# Designing a nanobody against an actinomycete acyl carrier protein

The target was an acyl carrier protein from Actinomycetes, one of a family that holds growing acyl chains during biosynthesis.

Target sequence: MSESTTNTDPTAVREWITDQVARYVERDAADIDPDVDLVTYGMDSLRALTLSATIEDEFGLEVDESLAWDHRTVNAITQVLLAELARV

The site combined hydrophobic and acidic helical surfaces with the target's two ends. The binder was a 124-residue nanobody, numbered sequentially rather than by an antibody scheme.

Starting sequence: DVQLVESGGGLVHPGGSLRLSCAASGRTFGVKVMGWFRQAPGKDREFVAAILVKFGVAYYADSVQGRFTISRDNDKNSVYLQMNSLKPEDTAVYYCAAKLGYPYVLPPEEYDYWGRGTQVTVSS

Predicted structure:
Amino acid sequence: MSESTTNTDPTAVREWITDQVARYVERDAADIDPDVDLVTYGMDSLRALTLSATIEDEFGLEVDESLAWDHRTVNAITQVLLAELARV
Amino acid sequence: DVQLVESGGGLVHPGGSLRLSCAASGRTFGVKVMGWFRQAPGKDREFVAAILVKFGVAYYADSVQGRFTISRDNDKNSVYLQMNSLKPEDTAVYYCAAKLGYPYVLPPEEYDYWGRGTQVTVSS
């Protein structure tokens, strides 16, 4: 595998994901720590399934419906999403 | 339809720099990714760099990581490729490409629109 990952800050993708999470858990985006387990903010499996579907719709990806649930944090979800976009 | 026009190619000595430009025109509102590919004589077209238009996230081939920078002008539908520390193996025709969807930014077959290319030659 010779393809490389980005060398730019993925902040805009992370901010978008944070905004979606904030809607689903009914909090201000500024209050969401990207390294904190989303269950702490009230995320449950149903909301996580919906978030995964929202990601699929925005990016046109076919990702596992459990993506947001399995990866626990905004930062982890962001990294999986960026890796999927780079997959050949 | 989207039209892509590359410019900025030329002849440069090893270690030199060039900046490629790609101007997009037409129905550009739907473009999600813009990228650069290159093709050396007798070789397949290969990925160089891509940028997500909405998010500004950039991807680079391993062979150019740290030497090339893709960027985008927010006020215009233009992308740029700053190429530093150029090597003879960078010699190729460079193509600008655009795609209407996000997935799989690396394969050339995923891109919907292509420019005619600009020659870059790195030679003593």

All structures and changes in binding were computed, not measured. The starting design served as the first lead.

## 1. Y104V

Predicted binding under Y104V was severely impaired. In CDR3, Tyr104 had hydrogen-bonded to target Arg87, packed against it and paired its backbone with target Leu85. The variant had no reliable pose, perhaps because branched valine suited that backbone pairing poorly.

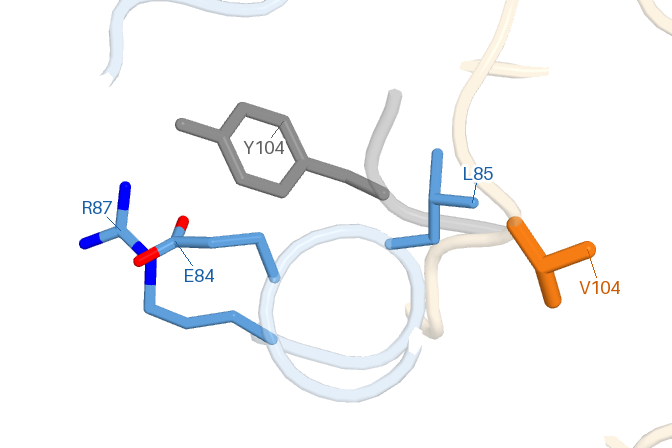
Y104V overlaid on the earlier pose near target Glu84, Leu85 and Arg87, with the old side chain gray, the new orange and target residues blue. These views use one predicted model apiece and draw its polar contacts as dashes; the discussion ignores those that don't recur across predictions.

## 2. F55L, Y102G

Introduced together, F55L and Y102G greatly impaired predicted binding. Phe55 in CDR2 had rested on target Ala12, Val13, Trp16 and Phe59, and Tyr102 in CDR3 on target Glu58 and Phe59. Removing both rings probably left this largely hydrophobic patch poorly covered, and no dependable complex emerged.

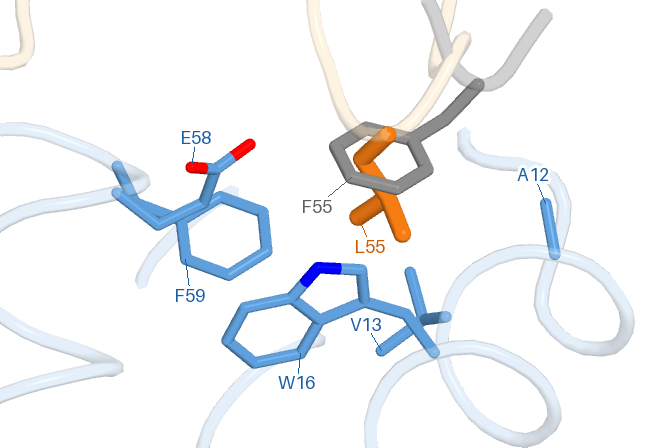
F55L beside target Ala12, Val13, Trp16, Glu58 and Phe59.

## 3. F55P, Y59R, Y102W

F55P, Y59R and Y102W sharply weakened modelled binding, leaving the pose uncertain. Proline could hardly reproduce Phe55's broad packing, arginine put a charge where CDR2's Tyr59 had met target Thr6 and Ala86, and tryptophan enlarged position 102. Any of these could have been responsible.

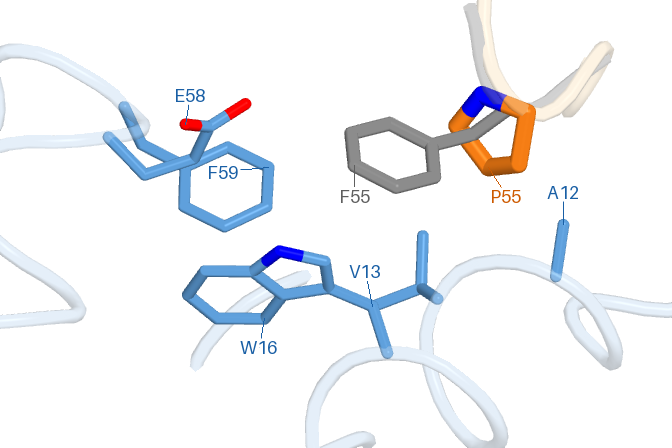
F55P overlaid on the earlier pose near target Val13, Trp16 and Phe59.

## 4. F55L, Y102I, P103L

For the F55L, Y102I, P103L variant, predicted binding deteriorated greatly, with no trustworthy pose. Aliphatic side chains apparently could not replace both rings, although losing Pro103 may also have loosened CDR3. That proline had only grazed target Phe59, Gly60, Leu61 and Leu85.

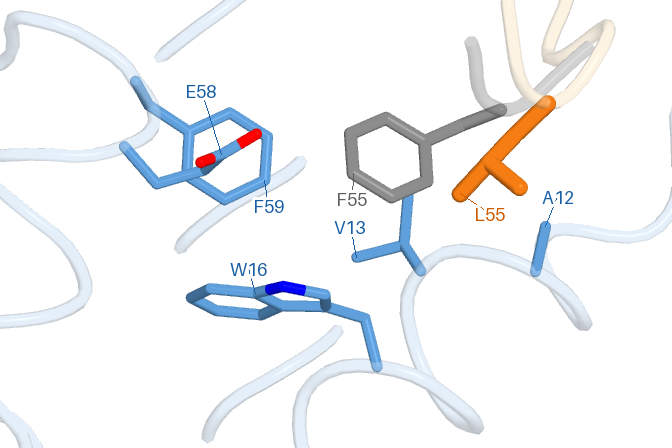
F55L overlaid on the earlier pose near target Ala12, Trp16 and Phe59.

## 5. Y102R, P103V, V105L

With Y102R, P103V and V105L in place, the binder was expected to bind far worse. The substitutions removed a ring from target Phe59, freed the proline-constrained backbone and enlarged Val105, whose backbone had bonded to target Leu85. Without a credible pose, their effects could not be separated.

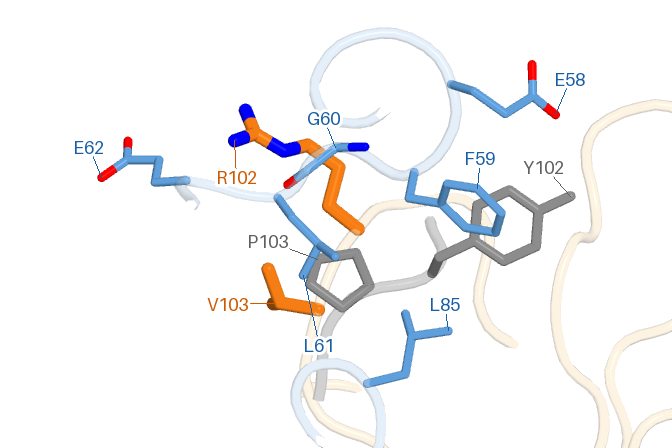
Y102R and P103V overlaid on the earlier pose near target Glu58, Phe59, Gly60 and Leu61.

## 6. Y104G, L106A

Between the current lead and the Y104G, L106A variant, the lead was by far the better predicted binder. Tyr104 had engaged target Arg87, and Leu106 had covered target Glu3, Ala86 and Val88. Trimming both may have left CDR3 too little surface, and the variant found no convincing placement.

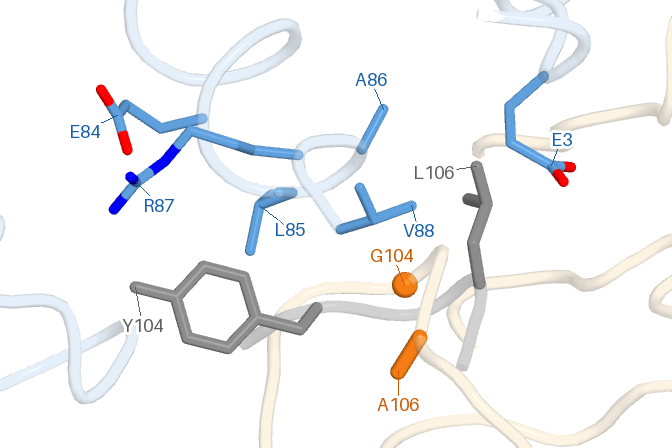
Y104G and L106A overlaid on the earlier pose near target Leu85, Ala86, Arg87 and Val88.

## 7. A58P

Modelled binding under A58P was greatly impaired. Ala58 in CDR2 had lain against target Thr8. Proline restricts the backbone and lacks an amide hydrogen, which may have prevented close pairing with that strand, but the pose was too uncertain to tell.

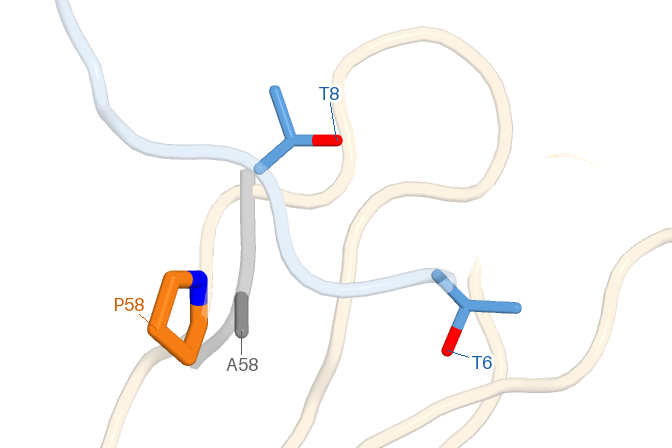
A58P beside target Thr6 and Thr8.

## 8. Y59R, P103A, Y104R

In combination, Y59R, P103A and Y104R severely impaired predicted binding and gave no reliable complex. Both tyrosines had packed near the target's C-terminus. Their replacements brought positive charge toward target Arg87, possibly causing repulsion, while alanine relaxed CDR3.

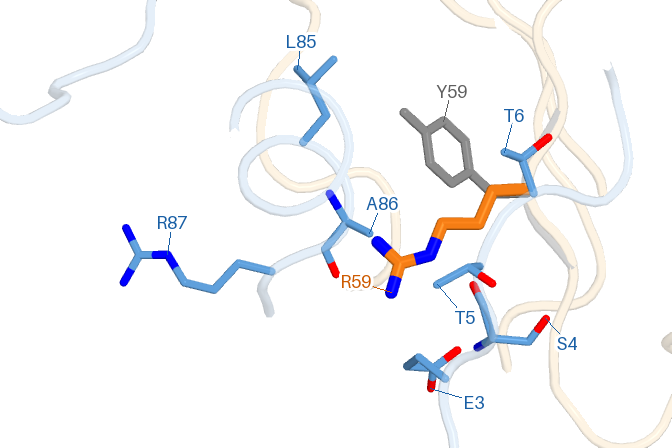
Y59R overlaid on the earlier pose near target Thr6, Ala86 and Arg87.

## 9. V105T

V105T drastically weakened predicted binding, and the pose became unreliable. Val105's backbone bond to target Leu85 did not explain this, since threonine can make it too. The two residues are similar in shape, so the position probably needed to be nonpolar. The starting design remained the current lead.

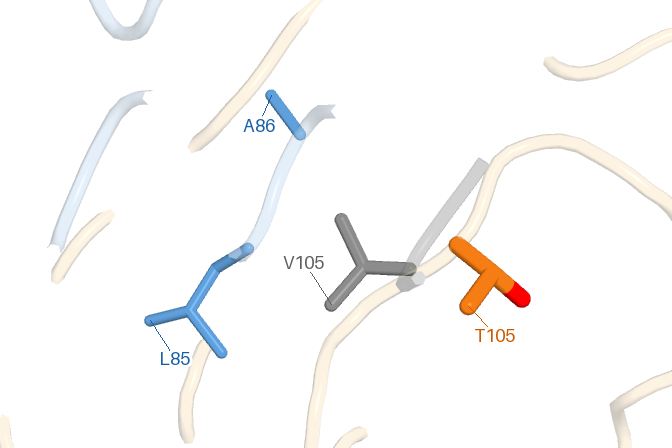
V105T overlaid on the earlier pose near target Leu85 and Ala86.

## 10. L106R

For the L106R variant, predicted binding improved. Leucine had packed on target Glu3, Ala86 and Val88. Arginine kept the Val88 contact and hydrogen-bonded to the Ala86 backbone, while binder Tyr102 reached target Leu85. A long chain with a hydrogen-bonding tip seemed to suit this helix end. The variant became the current lead.

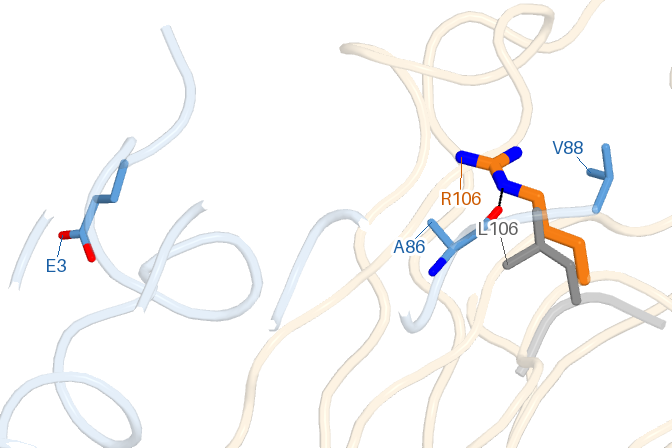
L106R beside target Glu3, Ala86 and Val88.

## 11. A58L

With A58L in place, the binder was expected to bind about the same. Position 58 exchanged packing on target Thr8 for a hydrogen bond through its backbone, and binder Val57 now touched Thr8. However, the pose shifted and binder Leu52 and Tyr102 left target Leu85, perhaps cancelling the gain. The substitution was not kept.

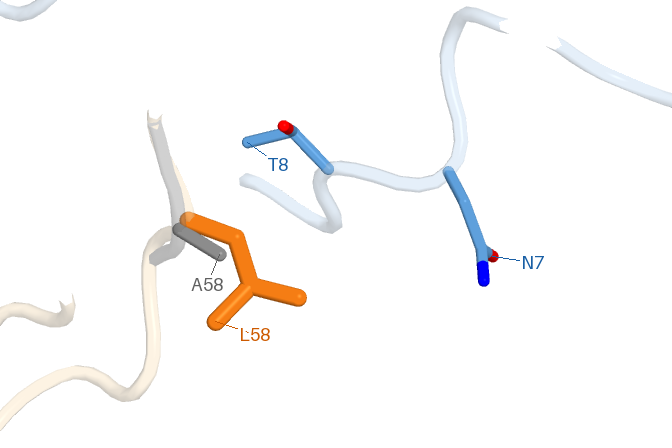
A58L beside target Asn7 and Thr8.

## 12. F55W, Y104G

Of the current lead and the F55W, Y104G variant, the lead was the better predicted binder. Trp55 kept phenylalanine's contacts and added target Glu58. Gly104 paired with the backbone of target Leu85 but gave up tyrosine's side-chain contacts with Leu85 and Arg87. Binder Leu52 also left Leu85, and Arg106 lost its bond to target Ala86. These losses apparently outweighed the gains.

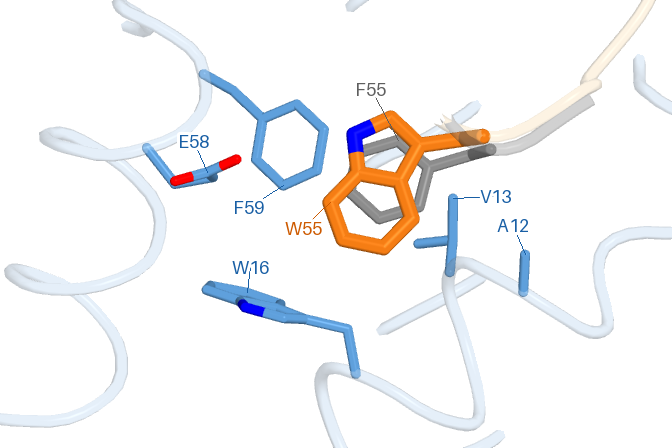
F55W beside target Ala12, Val13, Trp16, Glu58 and Phe59.

## 13. A58T, P103K, V105P

Predicted binding under A58T, P103K and V105P was impaired. Thr58 met target Asn7 instead of Thr8, and Lys103 kept target Gly60 but lost Leu61. Pro105, lacking an amide hydrogen, touched target Val88 in place of the backbone bond to Leu85. The pose shifted and binder Lys54 lost its salt bridge to target Glu58, losses that new contacts from binder Val57 and Tyr59 seemingly could not offset.

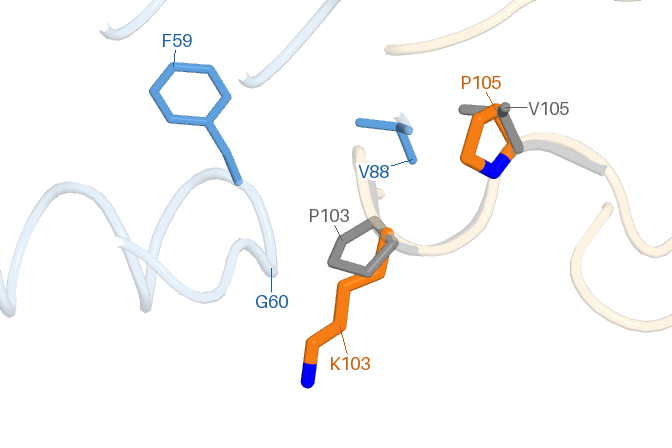
P103K and V105P near target Phe59, Gly60 and Val88, with the old binder overlaid on the new pose.

## 14. F55W, Y59F, P107R

Introduced together, F55W, Y59F and P107R improved modelled binding. Trp55 again extended to target Glu58. Binder Phe59 lost tyrosine's hydrogen bond to the target Leu82 backbone but packed on Leu82, Leu85 and Ala86. Arg107 touched target Val88 and bonded to its backbone, where proline had no stable contact in the lead.

Binder Tyr104 regained backbone pairing with target Leu85, and Val105 packed on Leu85 and Ala86, although Leu52 and Tyr102 left Leu85. No single substitution could be credited, and all three entered the current lead.

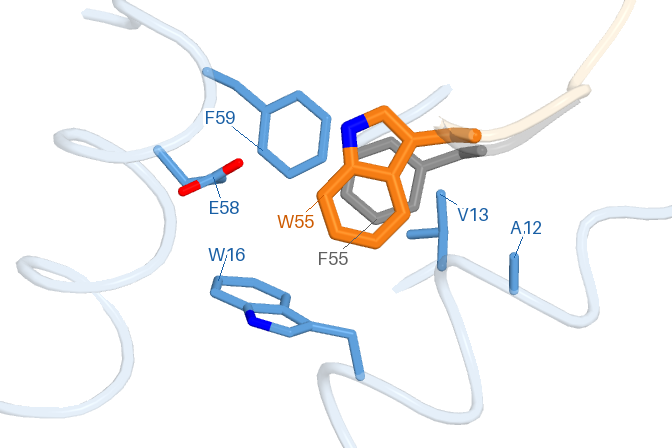
F55W beside target Ala12, Val13, Trp16, Glu58 and Phe59.

## 15. F59Y, Y104G, R106L

F59Y, Y104G and R106L strengthened predicted binding. The restored Tyr59 bonded to the target Leu82 backbone, and Leu106 traded arginine's hydrogen bond for packing on target Ala86. Gly104 lost contact with target Arg87 but kept the backbone pairing with Leu85. Binder Tyr102 returned to Leu85 and Arg107 bonded to the Arg87 backbone, while Val105 left Ala86.

Glycine had appeared in two poorer variants, so its value probably depended on its neighbors, perhaps Arg107. This variant became the current lead.

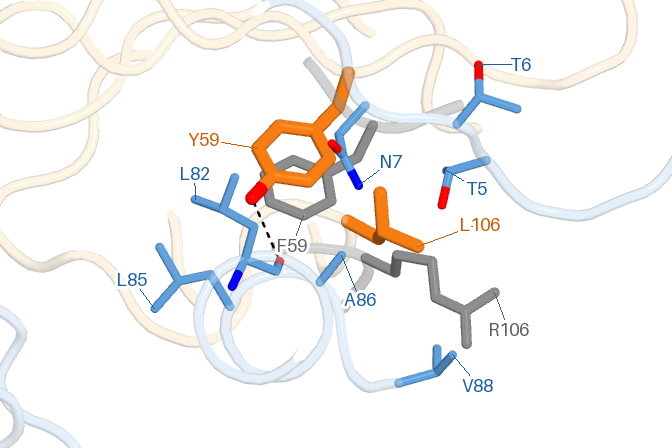
F59Y and R106L near target Leu82, Leu85, Ala86 and Val88.

## 16. A58L, L100P

For the A58L, L100P variant, predicted binding deteriorated greatly. The pose shifted, taking position 58 from the fringe of target Asn7 and Thr8 to a glancing contact with target Leu46. Position 100 had no lasting target contact before or after. Because A58L alone had been neutral in an earlier lead, distortion of CDR3 by proline was the likelier cause.

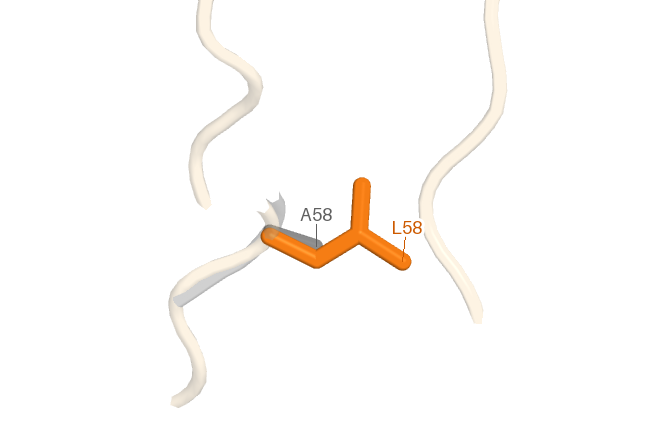
A58L, with the old binder overlaid on the new pose and no target residue close enough to draw.

## 17. A58L, E110K

With A58L and E110K in place, the binder was expected to bind better. Leu58 paired backbone to backbone with target Thr8, which alanine had only brushed, although binder Arg107 stopped packing on target Val88. Position 110 in CDR3 made no stable contact either way. Its charge reversal may have suited the acidic target at a distance, but it was never tested alone. Both substitutions joined the current lead.

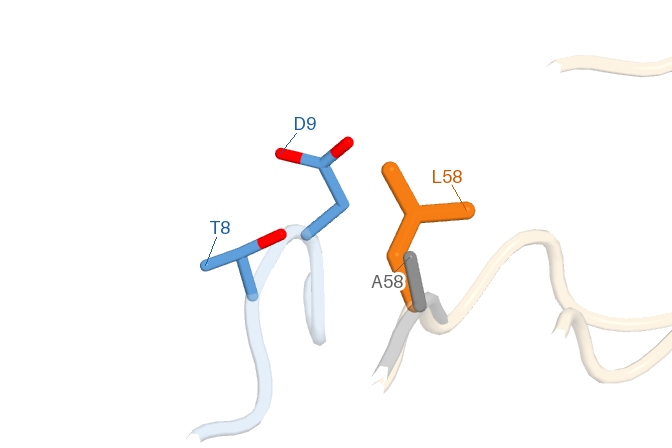
A58L beside target Thr8 and Asp9.

## 18. W55L, P103F, R107Y

Between the current lead and the W55L, P103F, R107Y variant, the lead was much the better predicted binder. The variant, which had no dependable pose, gave up Trp55's broad packing and Pro103's fit against target Gly60 and Leu61. Arg107 had only skimmed target Val88, so the other two substitutions were the stronger suspects.

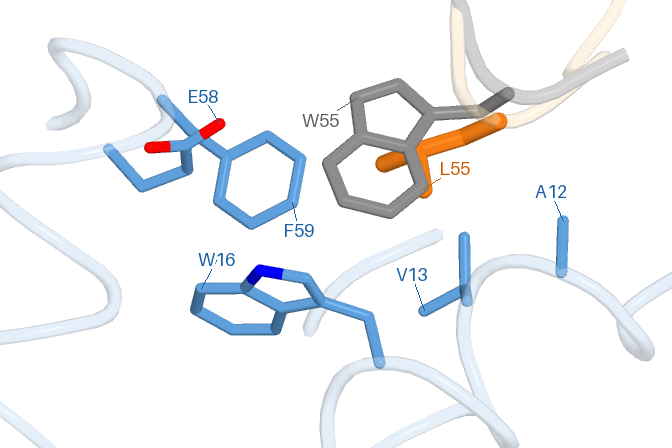
W55L beside target Ala12, Val13, Trp16, Glu58 and Phe59.

## The final design and what the target favors

Variant 17 was the best design overall, with a confidently modelled interface and far better predicted binding than the start. It carried F55W, A58L, Y104G, P107R and E110K.

Final sequence: DVQLVESGGGLVHPGGSLRLSCAASGRTFGVKVMGWFRQAPGKDREFVAAILVKWGVLYYADSVQGRFTISRDNDKNSVYLQMNSLKPEDTAVYYCAAKLGYPGVLRPEKYDYWGRGTQVTVSS

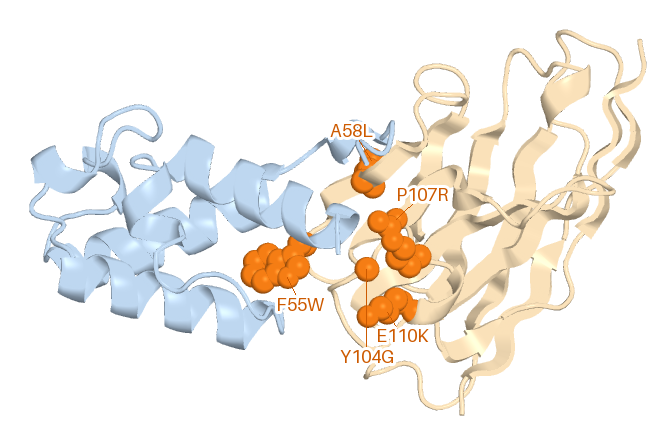
The final complex, with the target pale blue, the binder pale orange and side chains that differ from the start as orange spheres.

The predictions favored a large aromatic at binder position 55 over target Ala12, Val13, Trp16 and Phe59, beside a Lys54 salt bridge to target Glu58. Binder Tyr102 and Pro103 covered target Phe59, Gly60, Leu61 and Leu85. Every variant replacing either fared worse, though always with other substitutions.

At the target's C-terminal helix, the models favored an aromatic at binder position 59 and nonpolar Val105, with the backbones of 104 and 105 bonding to target Leu85. Position 106 accepted leucine or arginine, and 104 accepted tyrosine or, in some settings, glycine. Along the target's N-terminus, the backbones of binder Leu58, Tyr60 and Asp62 paired with Thr8, Thr6 and Ser4.

The predictions argued most directly against proline at binder position 58, valine at 104 and threonine at 105. Combined substitutions also cautioned against losing the ring at 55, placing arginine at 59 and introducing proline at 100 or 105.